Substitutions in an antibody Fv against a UPF0033 domain-containing protein

The starting design is an antibody Fv that sits against a largely helical face of a UPF0033 domain-containing protein from Bacteroidales, reaching the neighbouring loops as well. Every structure and binding outcome here comes from prediction, not from experiment.

Target: MTLIDTKGQLCPAPLILAKKGIQEAAQGEEIEILTDNETSFHNLKNYLKELKLTPTITKQENVHILKLYKTDTLVDELNPASFCETPIKPTYVVAIKSEFMGTGDDEIGHLLMEAFLDSLLESDKLPSAILLYNSGVKIALKETVTARSLQELENIGVPIYACGKCLEYYNVKEMIAVGMISNMFSITKLLTEAGHVIYP

Starting design: VH: EVQLLESGGGLVQPGGSLRLSCAASGITFKGRTDMYWVRQAPGKGLEWIGSITFSKYALTYYADSAKGRFTISRDNSKNTLYLQMNSLRAEDTAVYYCARSDKSRYYGMDLWGQGTLVTVSS VL: DIQMTQSPSSLSASVGDRVTITCQASESVSSSWFAWYQQKPGKAPKLLIYRASTLESGVPSRFSGSGSGTDFTLTISSLQPEDFATYYCQQIWDLKTNTATFGGGTKVEIK

The predicted pose of the binder on its target:
Amino acid sequence: MTLIDTKGQLCPAPLILAKKGIQEAAQGEEIEILTDNETSFHNLKNYLKELKLTPTITKQENVHILKLYKTDTLVDELNPASFCETPIKPTYVVAIKSEFMGTGDDEIGHLLMEAFLDSLLESDKLPSAILLYNSGVKIALKETVTARSLQELENIGVPIYACGKCLEYYNVKEMIAVGMISNMFSITKLLTEAGHVIYP
Amino acid sequence: EVQLLESGGGLVQPGGSLRLSCAASGITFKGRTDMYWVRQAPGKGLEWIGSITFSKYALTYYADSAKGRFTISRDNSKNTLYLQMNSLRAEDTAVYYCARSDKSRYYGMDLWGQGTLVTVSS
Amino acid sequence: DIQMTQSPSSLSASVGDRVTITCQASESVSSSWFAWYQQKPGKAPKLLIYRASTLESGVPSRFSGSGSGTDFTLTISSLQPEDFATYYCQQIWDLKTNTATFGGGTKVEIK
Repeated sequence: MTLIDTKGQLCPAPLILAKKGIQEAAQGEEIEILTDNETSFHNLKNYLKELKLTPTITKQENVHILKLYKTDTLVDELNPASFCETPIKPTYVVAIKSEFMGTGDDEIGHLLMEAFLDSLLESDKLPSAILLYNSGVKIALKETVTARSLQELENIGVPIYACGKCLEYYNVKEMIAVGMISNMFSITKLLTEAGHVIYP
Repeated sequence: EVQLLESGGGLVQPGGSLRLSCAASGITFKGRTDMYWVRQAPGKGLEWIGSITFSKYALTYYADSAKGRFTISRDNSKNTLYLQMNSLRAEDTAVYYCARSDKSRYYGMDLWGQGTLVTVSS
Repeated sequence: DIQMTQSPSSLSASVGDRVTITCQASESVSSSWFAWYQQKPGKAPKLLIYRASTLESGVPSRFSGSGSGTDFTLTISSLQPEDFATYYCQQIWDLKTNTATFGGGTKVEIK
């Protein structure tokens, strides 16, 4: 058995290691490839597929295990680096900490926030979540024009989370018209796990 | 000058189908403009039939009386709104208006077409 | 869906009279999404008031709107001959259901 451990490695290293291990294995030998990265796992699957190799795939904890047997495949014919797909583009989160976009005059700040939300509705890249806290929760209230834009974003699949303590502080919890009431622990988790965070 | 003009009305038998058009001039539908279909049966009040939102996602919403039978669509390249009406019934007899709401002023339907008459009778 | 009940369904008044039309919603509606329309016979409706109390451009100042929650009012302070029409209230967007609702209308006739 030849073990190819690519844990902790990023493209192109997992693919280069896989090529080398497959080349060095004896005909008919069992080969086992380990990866702890979802992008590397998908790239390895695509590479093996082009080599006409069909691995048995299992997962133990956070590690993908690809098992296969060495055949008479011509491994040297393919450049493994060419199977490095662009990583899955990181998700982004919009964190709205104020009812106004930017700092300055409140009237223009409110108009800018309205325009920002409507511009997201025209975007090819939607956020994975919109987070409302502090006075930002006020844009989701039933008396606001921003609540309609947020409702449209929710209807196309963008989850909206409003800080429950913030709603209580402003005494507006009963006036929320869009989104789900959340807590700072859940909001913090979304902020820390996002690939990118936008503060308008 | 901004105008909306409905067309495609006429006489149709129950169970039939009809497609209404609403042509816009002097504006485009790609802006912040929501579009609406509103009907008015003879001697009756206004009834909202459905809406299509301004964004590229073009979300559509329908009154219960229209759900499953009517479909709203638009073609921004032609500045034209459509209402496809299927499984028509006598109670669908009405003047059909298209209307818009400028999203920056989206508090009301500020522009209406002249209407087109649909008569559903055997 | 929200029901919008207008009162009265019709009225007769003289030129110069103060006319009041009410609209009651079955549940609280946002003033931001509340409008009034005028429709003359054979014509399309015309927006008079949006956001419950803001006059549309070109609408005479004798028209005014007020109210919030469930109760809304359209007032014509001094009725003119050209105000012969049917008036409709509307909630333009119900955030719960994504629907719009018109009131049943109020026909204003001049004596």

Numbering runs sequentially along each chain. The heavy-chain CDR-H2 loop covers a hydrophobic patch formed by target Leu121, Leu126 and Ile156. Heavy-chain Arg32, Lys56 and Asp34 form salt bridges with target Asp118, Asp124 and Arg148, respectively. Light-chain Trp33 and Trp93 also lie against that arginine, while CDR-L1 hydrogen-bonds to the target loop at Lys142 and Glu143. Each candidate is built from, and compared with, the best design so far, which we call the template.

1. Heavy-chain Tyr57→Leu ranks about level with the template. The tyrosine rests on target Leu121, Leu126 and Ile156 and hydrogen-bonds to the Ser123 backbone, whereas leucine keeps only Ile156. New contacts elsewhere, including one between heavy-chain Tyr107 and target Glu114, may offset the loss. Tyr57 stays.

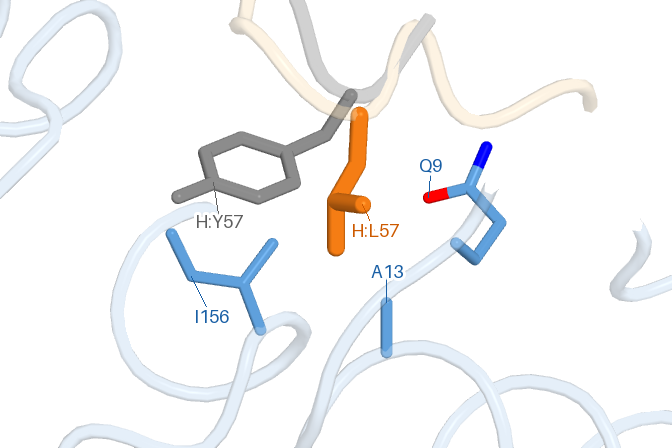
Heavy-chain Tyr57→Leu near target Gln9, Ala13 and Ile156, with the old side chain gray, the new one orange and the target's residues blue. Each close-up shows one of several predicted models, with close polar atoms joined by dashes; only those that persist from model to model count as bonds in the text.

2. Light-chain Ser30→Asn makes no appreciable difference to the ranking. Serine hydrogen-bonds to target Glu143 and the Lys142 backbone. Asparagine leans on Glu143 and bonds to the Thr144 backbone instead, while light-chain Ser31 and Ser32 lose their bonds to Glu143. This polar edge seems to tolerate rearrangement, and the template is unchanged.

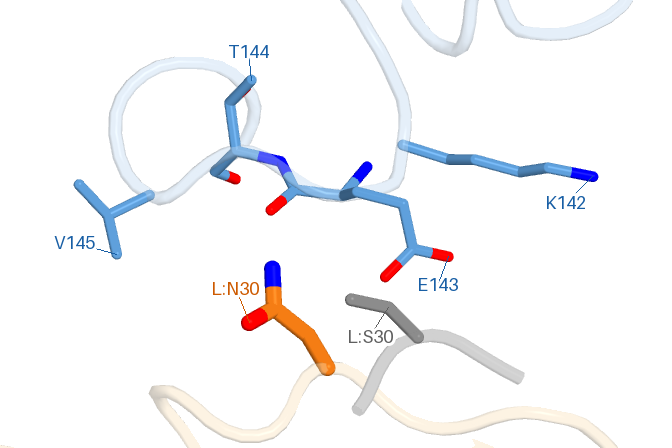
Light-chain Ser30→Asn beside target Lys142, Glu143 and Thr144.

3. Heavy-chain Lys103→Arg is predicted to strengthen binding. The lysine, in CDR-H3, sits near the like charge of target Arg148 with no salt bridge to compensate. Arginine has the same neighbour but lies against it and bridges to target Asp118 and Glu152. Its broad, flat guanidinium group can engage separate carboxylates and stack with another arginine, which probably explains the gain. This candidate becomes the template.

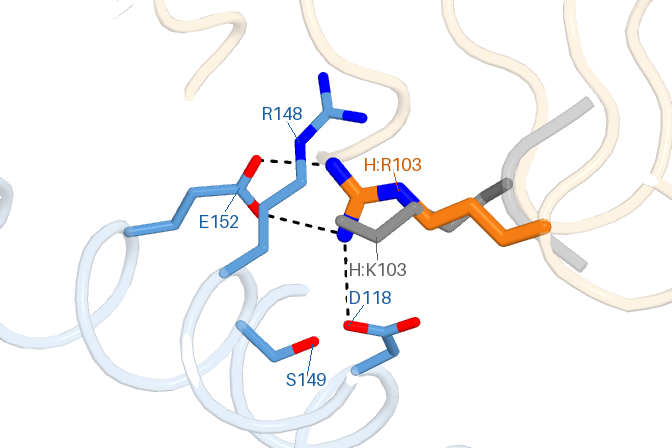
Heavy-chain Lys103→Arg among target Asp118, Arg148 and Glu152.

4. Heavy-chain Ser55→Thr, Arg103→Lys and Ser104→Glu together rank worse. Lysine keeps the salt bridge to target Glu152 but misses Asp118. Thr55 only grazes target Leu121, where serine sat snugly, and heavy-chain Phe54 comes away from Asp118 and Leu121. Position 104 makes no lasting contact with either side chain. The previous comparison makes lysine a likely contributor, though the others may share the cost. None is kept.

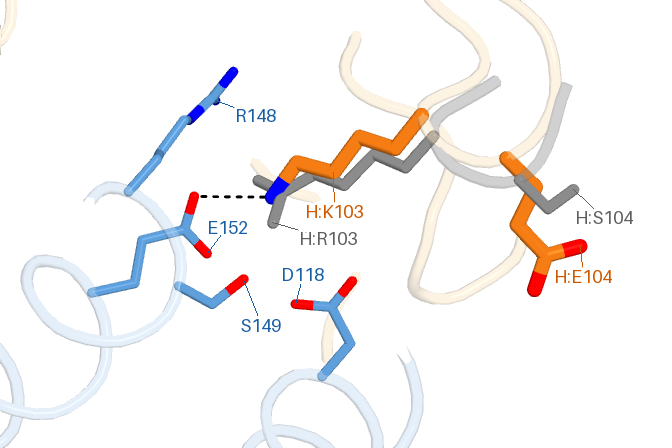
Heavy-chain Arg103→Lys and Ser104→Glu, with target Asp118, Arg148 and Glu152.

5. With heavy-chain Leu59→Ile, the ranking holds steady. Both isomers lie against target Glu152 and Ile156, so the position of the branch appears to matter little. The template retains leucine.

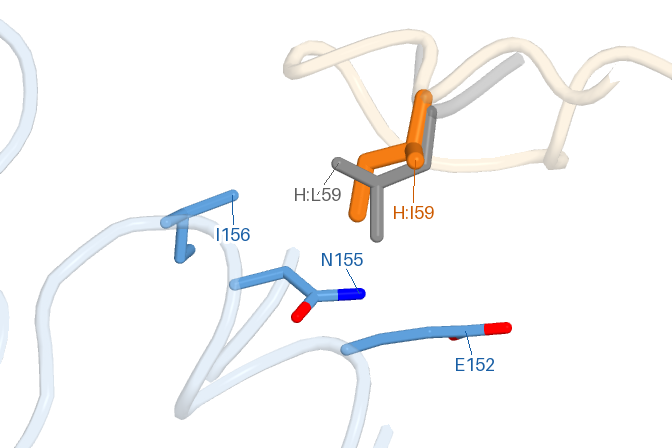
Heavy-chain Leu59→Ile next to target Glu152, Asn155 and Ile156.

6. Heavy-chain Arg103→Ser is predicted to weaken binding. Short and uncharged, serine gives up the bridges to target Asp118 and Glu152 and merely brushes Val145. It also removes the like charge beside target Arg148, but that relief apparently counts for less than the lost attraction. Arg103 remains.

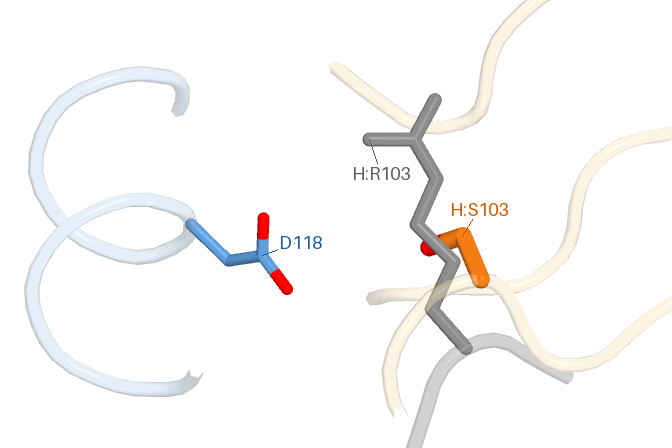
Heavy-chain Arg103→Ser, with target Asp118.

7. Combining heavy-chain Thr53→Tyr and Arg103→Thr with light-chain Ser31→Asp ranks far worse. Tyr53 gains contact with target Arg148 and Glu152, but Thr103 forfeits the arginine's salt bridges. Asp31 loses the serine's faint contact with target Glu143, as might be expected of an acid near an acid. Losing Arg103 probably contributes, although we cannot divide this large drop among the substitutions. The candidate is set aside.

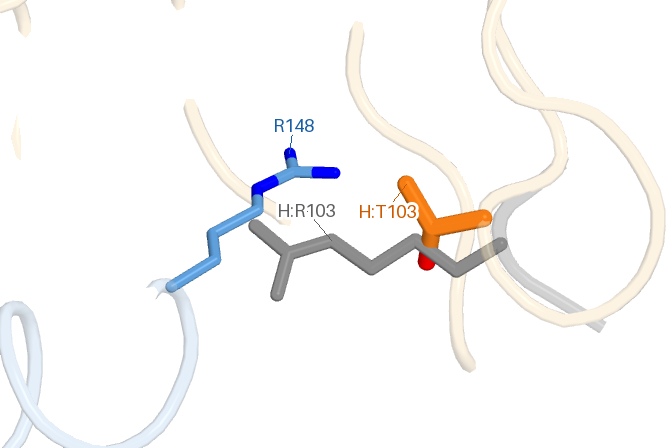
Heavy-chain Arg103→Thr near target Arg148.

8. Heavy-chain Arg32→Val ranks below the template. The arginine, in CDR-H1, contacts target Ala115 and forms a salt bridge with Asp118. Valine still touches Asp118, but offers its carboxylate only a branched hydrocarbon, plausibly a poor match. We continue with the same template.

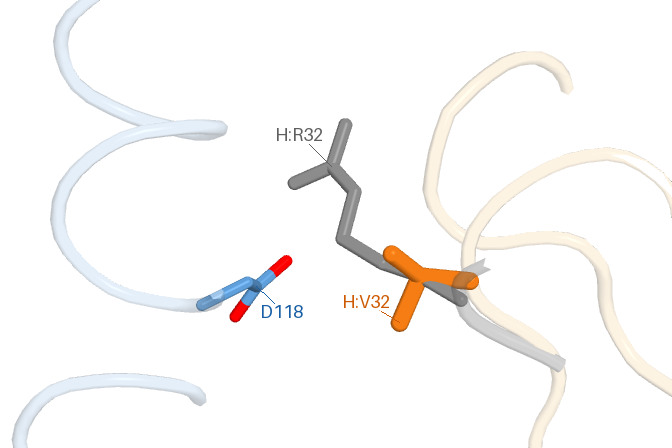
Heavy-chain Arg32→Val beside target Asp118.

9. Weaker binding is predicted for heavy-chain Lys56→Asp. Lysine lies along target Glu122, hydrogen-bonds to it and to the Ser123 backbone, and pairs with Asp124. Aspartate has only glancing contact with Leu121 and Glu122. A negative charge is probably unwelcome on this acidic stretch, and the substitution is dropped.

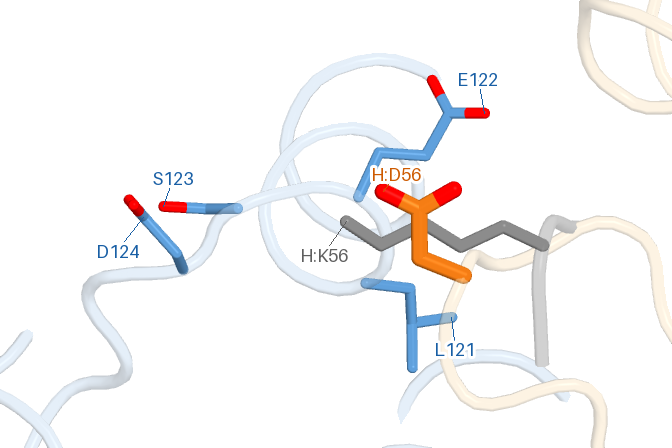
Heavy-chain Lys56→Asp by target Leu121, Glu122, Ser123 and Asp124.

10. Heavy-chain Ser55→Leu and Lys56→Gly, joined by light-chain Leu95→Tyr, leave the ranking essentially unchanged. Leu55 adds contact with target Glu122, but heavy-chain Phe54 loses its hold on Asp118, Leu121 and Glu122. Gly56 keeps a backbone hydrogen bond to Glu122 without the bridge to Asp124. Tyr95 reaches target Lys142 and keeps Ala177, while giving up close contact with Ala147 and Val178. Gains and losses may cancel, and the template stands.

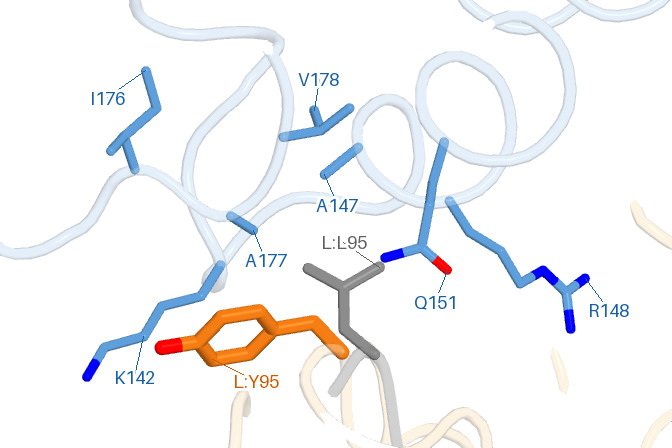
Light-chain Leu95→Tyr among target Lys142, Ala147, Gln151 and Ala177.

11. Light-chain Leu95→Phe ranks better. At this CDR-L3 position, leucine contacts target Ala147, Gln151, Ala177 and Val178. Phenylalanine lets go of Val178 but adds Lys142 and Arg148, preserving the backbone hydrogen bond to Gln151. Light-chain Ser28 and Ser30 also gain bonds to Lys142. The ring likely suits a surface built from alanines and the hydrocarbon stems of long polar residues. The earlier tyrosine came with other substitutions, so it cannot tell us whether a hydroxyl hurts. Phe95 enters the template.

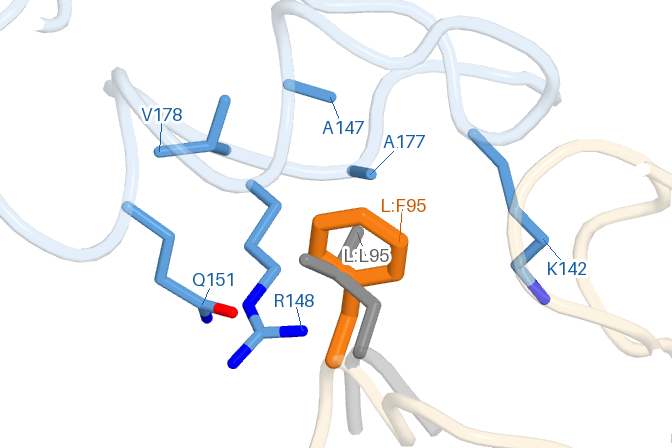
Light-chain Leu95→Phe among target Lys142, Ala147, Arg148, Gln151 and Ala177.

12. Heavy-chain Arg32→Gly and Lys56→Tyr, with light-chain Asn98→Gln, are predicted to strengthen binding. Gly32 abandons the salt bridge to target Asp118. Tyr56 gives up the bridge to Asp124, but lies across Glu122 and Asp124 and hydrogen-bonds to the backbone of target Cys11. Gln98 keeps the bond to target Asn155 and rests against Gln151 instead of bonding to it. Heavy-chain Tyr57 and Tyr61 also gain contacts with target Ser123 and Glu152, respectively.

No substitution can take sole credit, but neither lost salt bridge is indispensable in this setting. The earlier setbacks with Val32 and Asp56 may therefore partly reflect what was introduced. The whole set is carried forward.

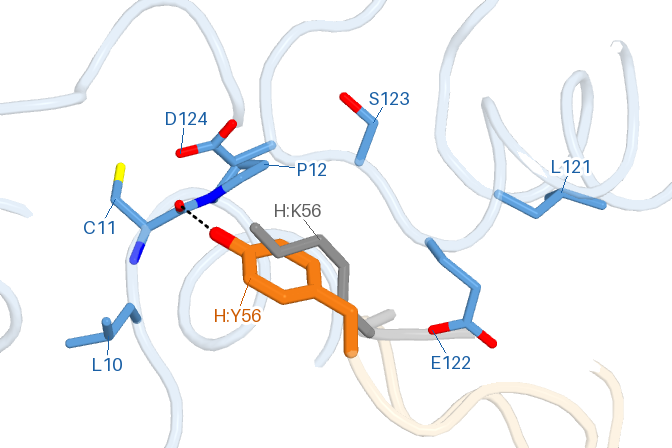
Heavy-chain Lys56→Tyr with target Cys11, Glu122 and Asp124.

13. Heavy-chain Ala58→Lys and Tyr106→Thr, plus light-chain Ser30→Gly, rank worse. Lys58 loses the alanine's slight contact with target Gln9 and Leu17, and neither residue at 106 engages the target steadily. Gly30 loses the hydrogen bond to the target's Lys142 backbone. Heavy-chain Tyr61 and light-chain Gln98 also lose bonds to target Glu152 and Asn155, respectively. The cost may be spread across the interface, and the template is retained.

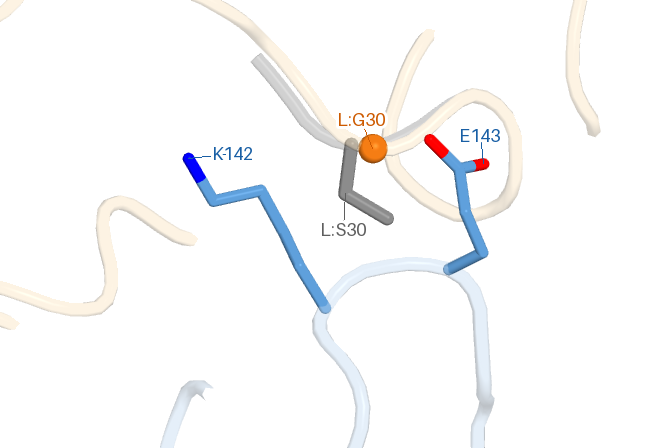
Light-chain Ser30→Gly next to target Lys142 and Glu143.

14. For heavy-chain Leu59→Pro, the prediction is weaker binding. Leucine's contact with target Ile156 disappears. Nearby, heavy-chain Tyr56 loses its backbone bond to target Glu122, and Tyr57 loses both Leu121 and its bond to Ser123. Unlike isoleucine, proline tightly constrains the backbone and lacks an amide hydrogen, so it may distort CDR-H2. Leucine stays.

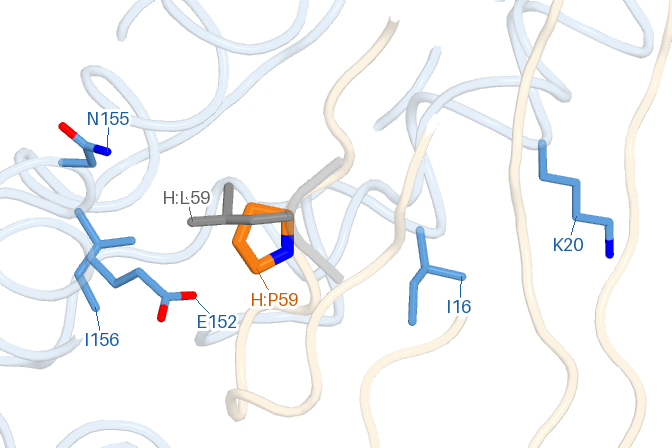
Heavy-chain Leu59→Pro near target Lys20, Glu152 and Ile156.

15. Heavy-chain Gly108→Ala ranks much the same as the template. Neither residue holds a contact with the target. Heavy-chain Arg103 loses its bridge to target Glu152 while Tyr56 and Leu59 find new partners, shifts that give no clear account of the outcome. Glycine is kept.

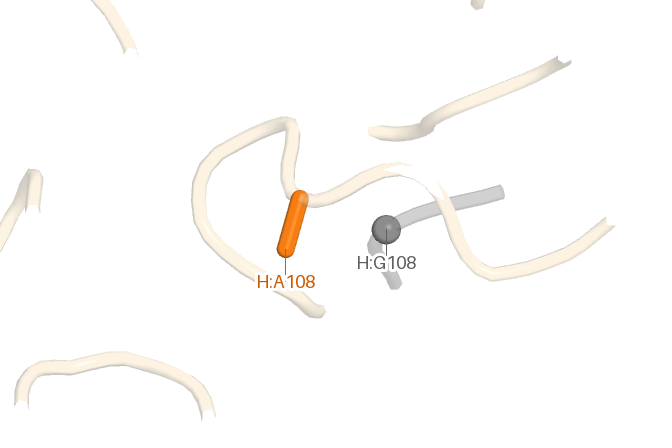
Heavy-chain Gly108→Ala, with no target residue close enough to draw.

The best design overall is candidate 12, which carries heavy-chain Arg32→Gly, Lys56→Tyr and Lys103→Arg, with light-chain Leu95→Phe and Asn98→Gln. It ranks far better than the start, and its interface is predicted with confidence.

Final design: VH: EVQLLESGGGLVQPGGSLRLSCAASGITFKGGTDMYWVRQAPGKGLEWIGSITFSYYALTYYADSAKGRFTISRDNSKNTLYLQMNSLRAEDTAVYYCARSDRSRYYGMDLWGQGTLVTVSS VL: DIQMTQSPSSLSASVGDRVTITCQASESVSSSWFAWYQQKPGKAPKLLIYRASTLESGVPSRFSGSGSGTDFTLTISSLQPEDFATYYCQQIWDFKTQTATFGGGTKVEIK

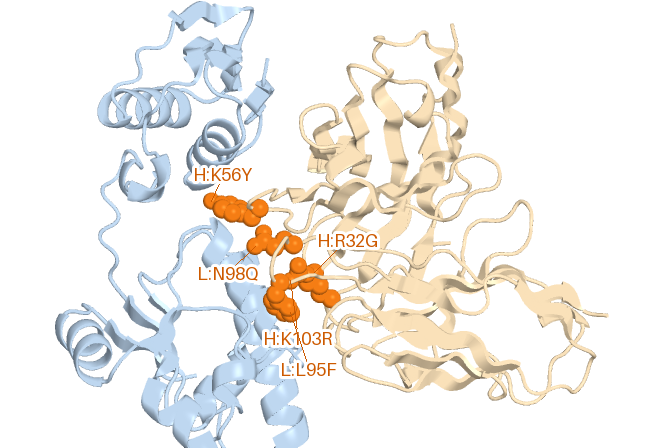
The final complex, with the target pale blue, the binder pale orange and the side chains that differ from the start as orange spheres.

What does this target want from a binder? The predictions most clearly favor arginine at heavy-chain 103, spanning target Asp118 and Glu152, and phenylalanine at light-chain 95, covering the surface between target Lys142 and Ala177. Around these, heavy-chain Asp34 and light-chain Trp33 and Trp93 hold target Arg148, although none was varied.

In CDR-H2, the models favor an aliphatic side chain at 59 against target Ile156 and accept tyrosine or leucine at 57. Tyrosine at heavy-chain 56 is favored as part of a set with heavy-chain Gly32 and light-chain Gln98. At light-chain 30, a small polar residue suits the target's loop. The predictions argue against lysine or a short side chain at heavy-chain 103, and against valine at 32, aspartate at 56 and proline at 59 on the same chain.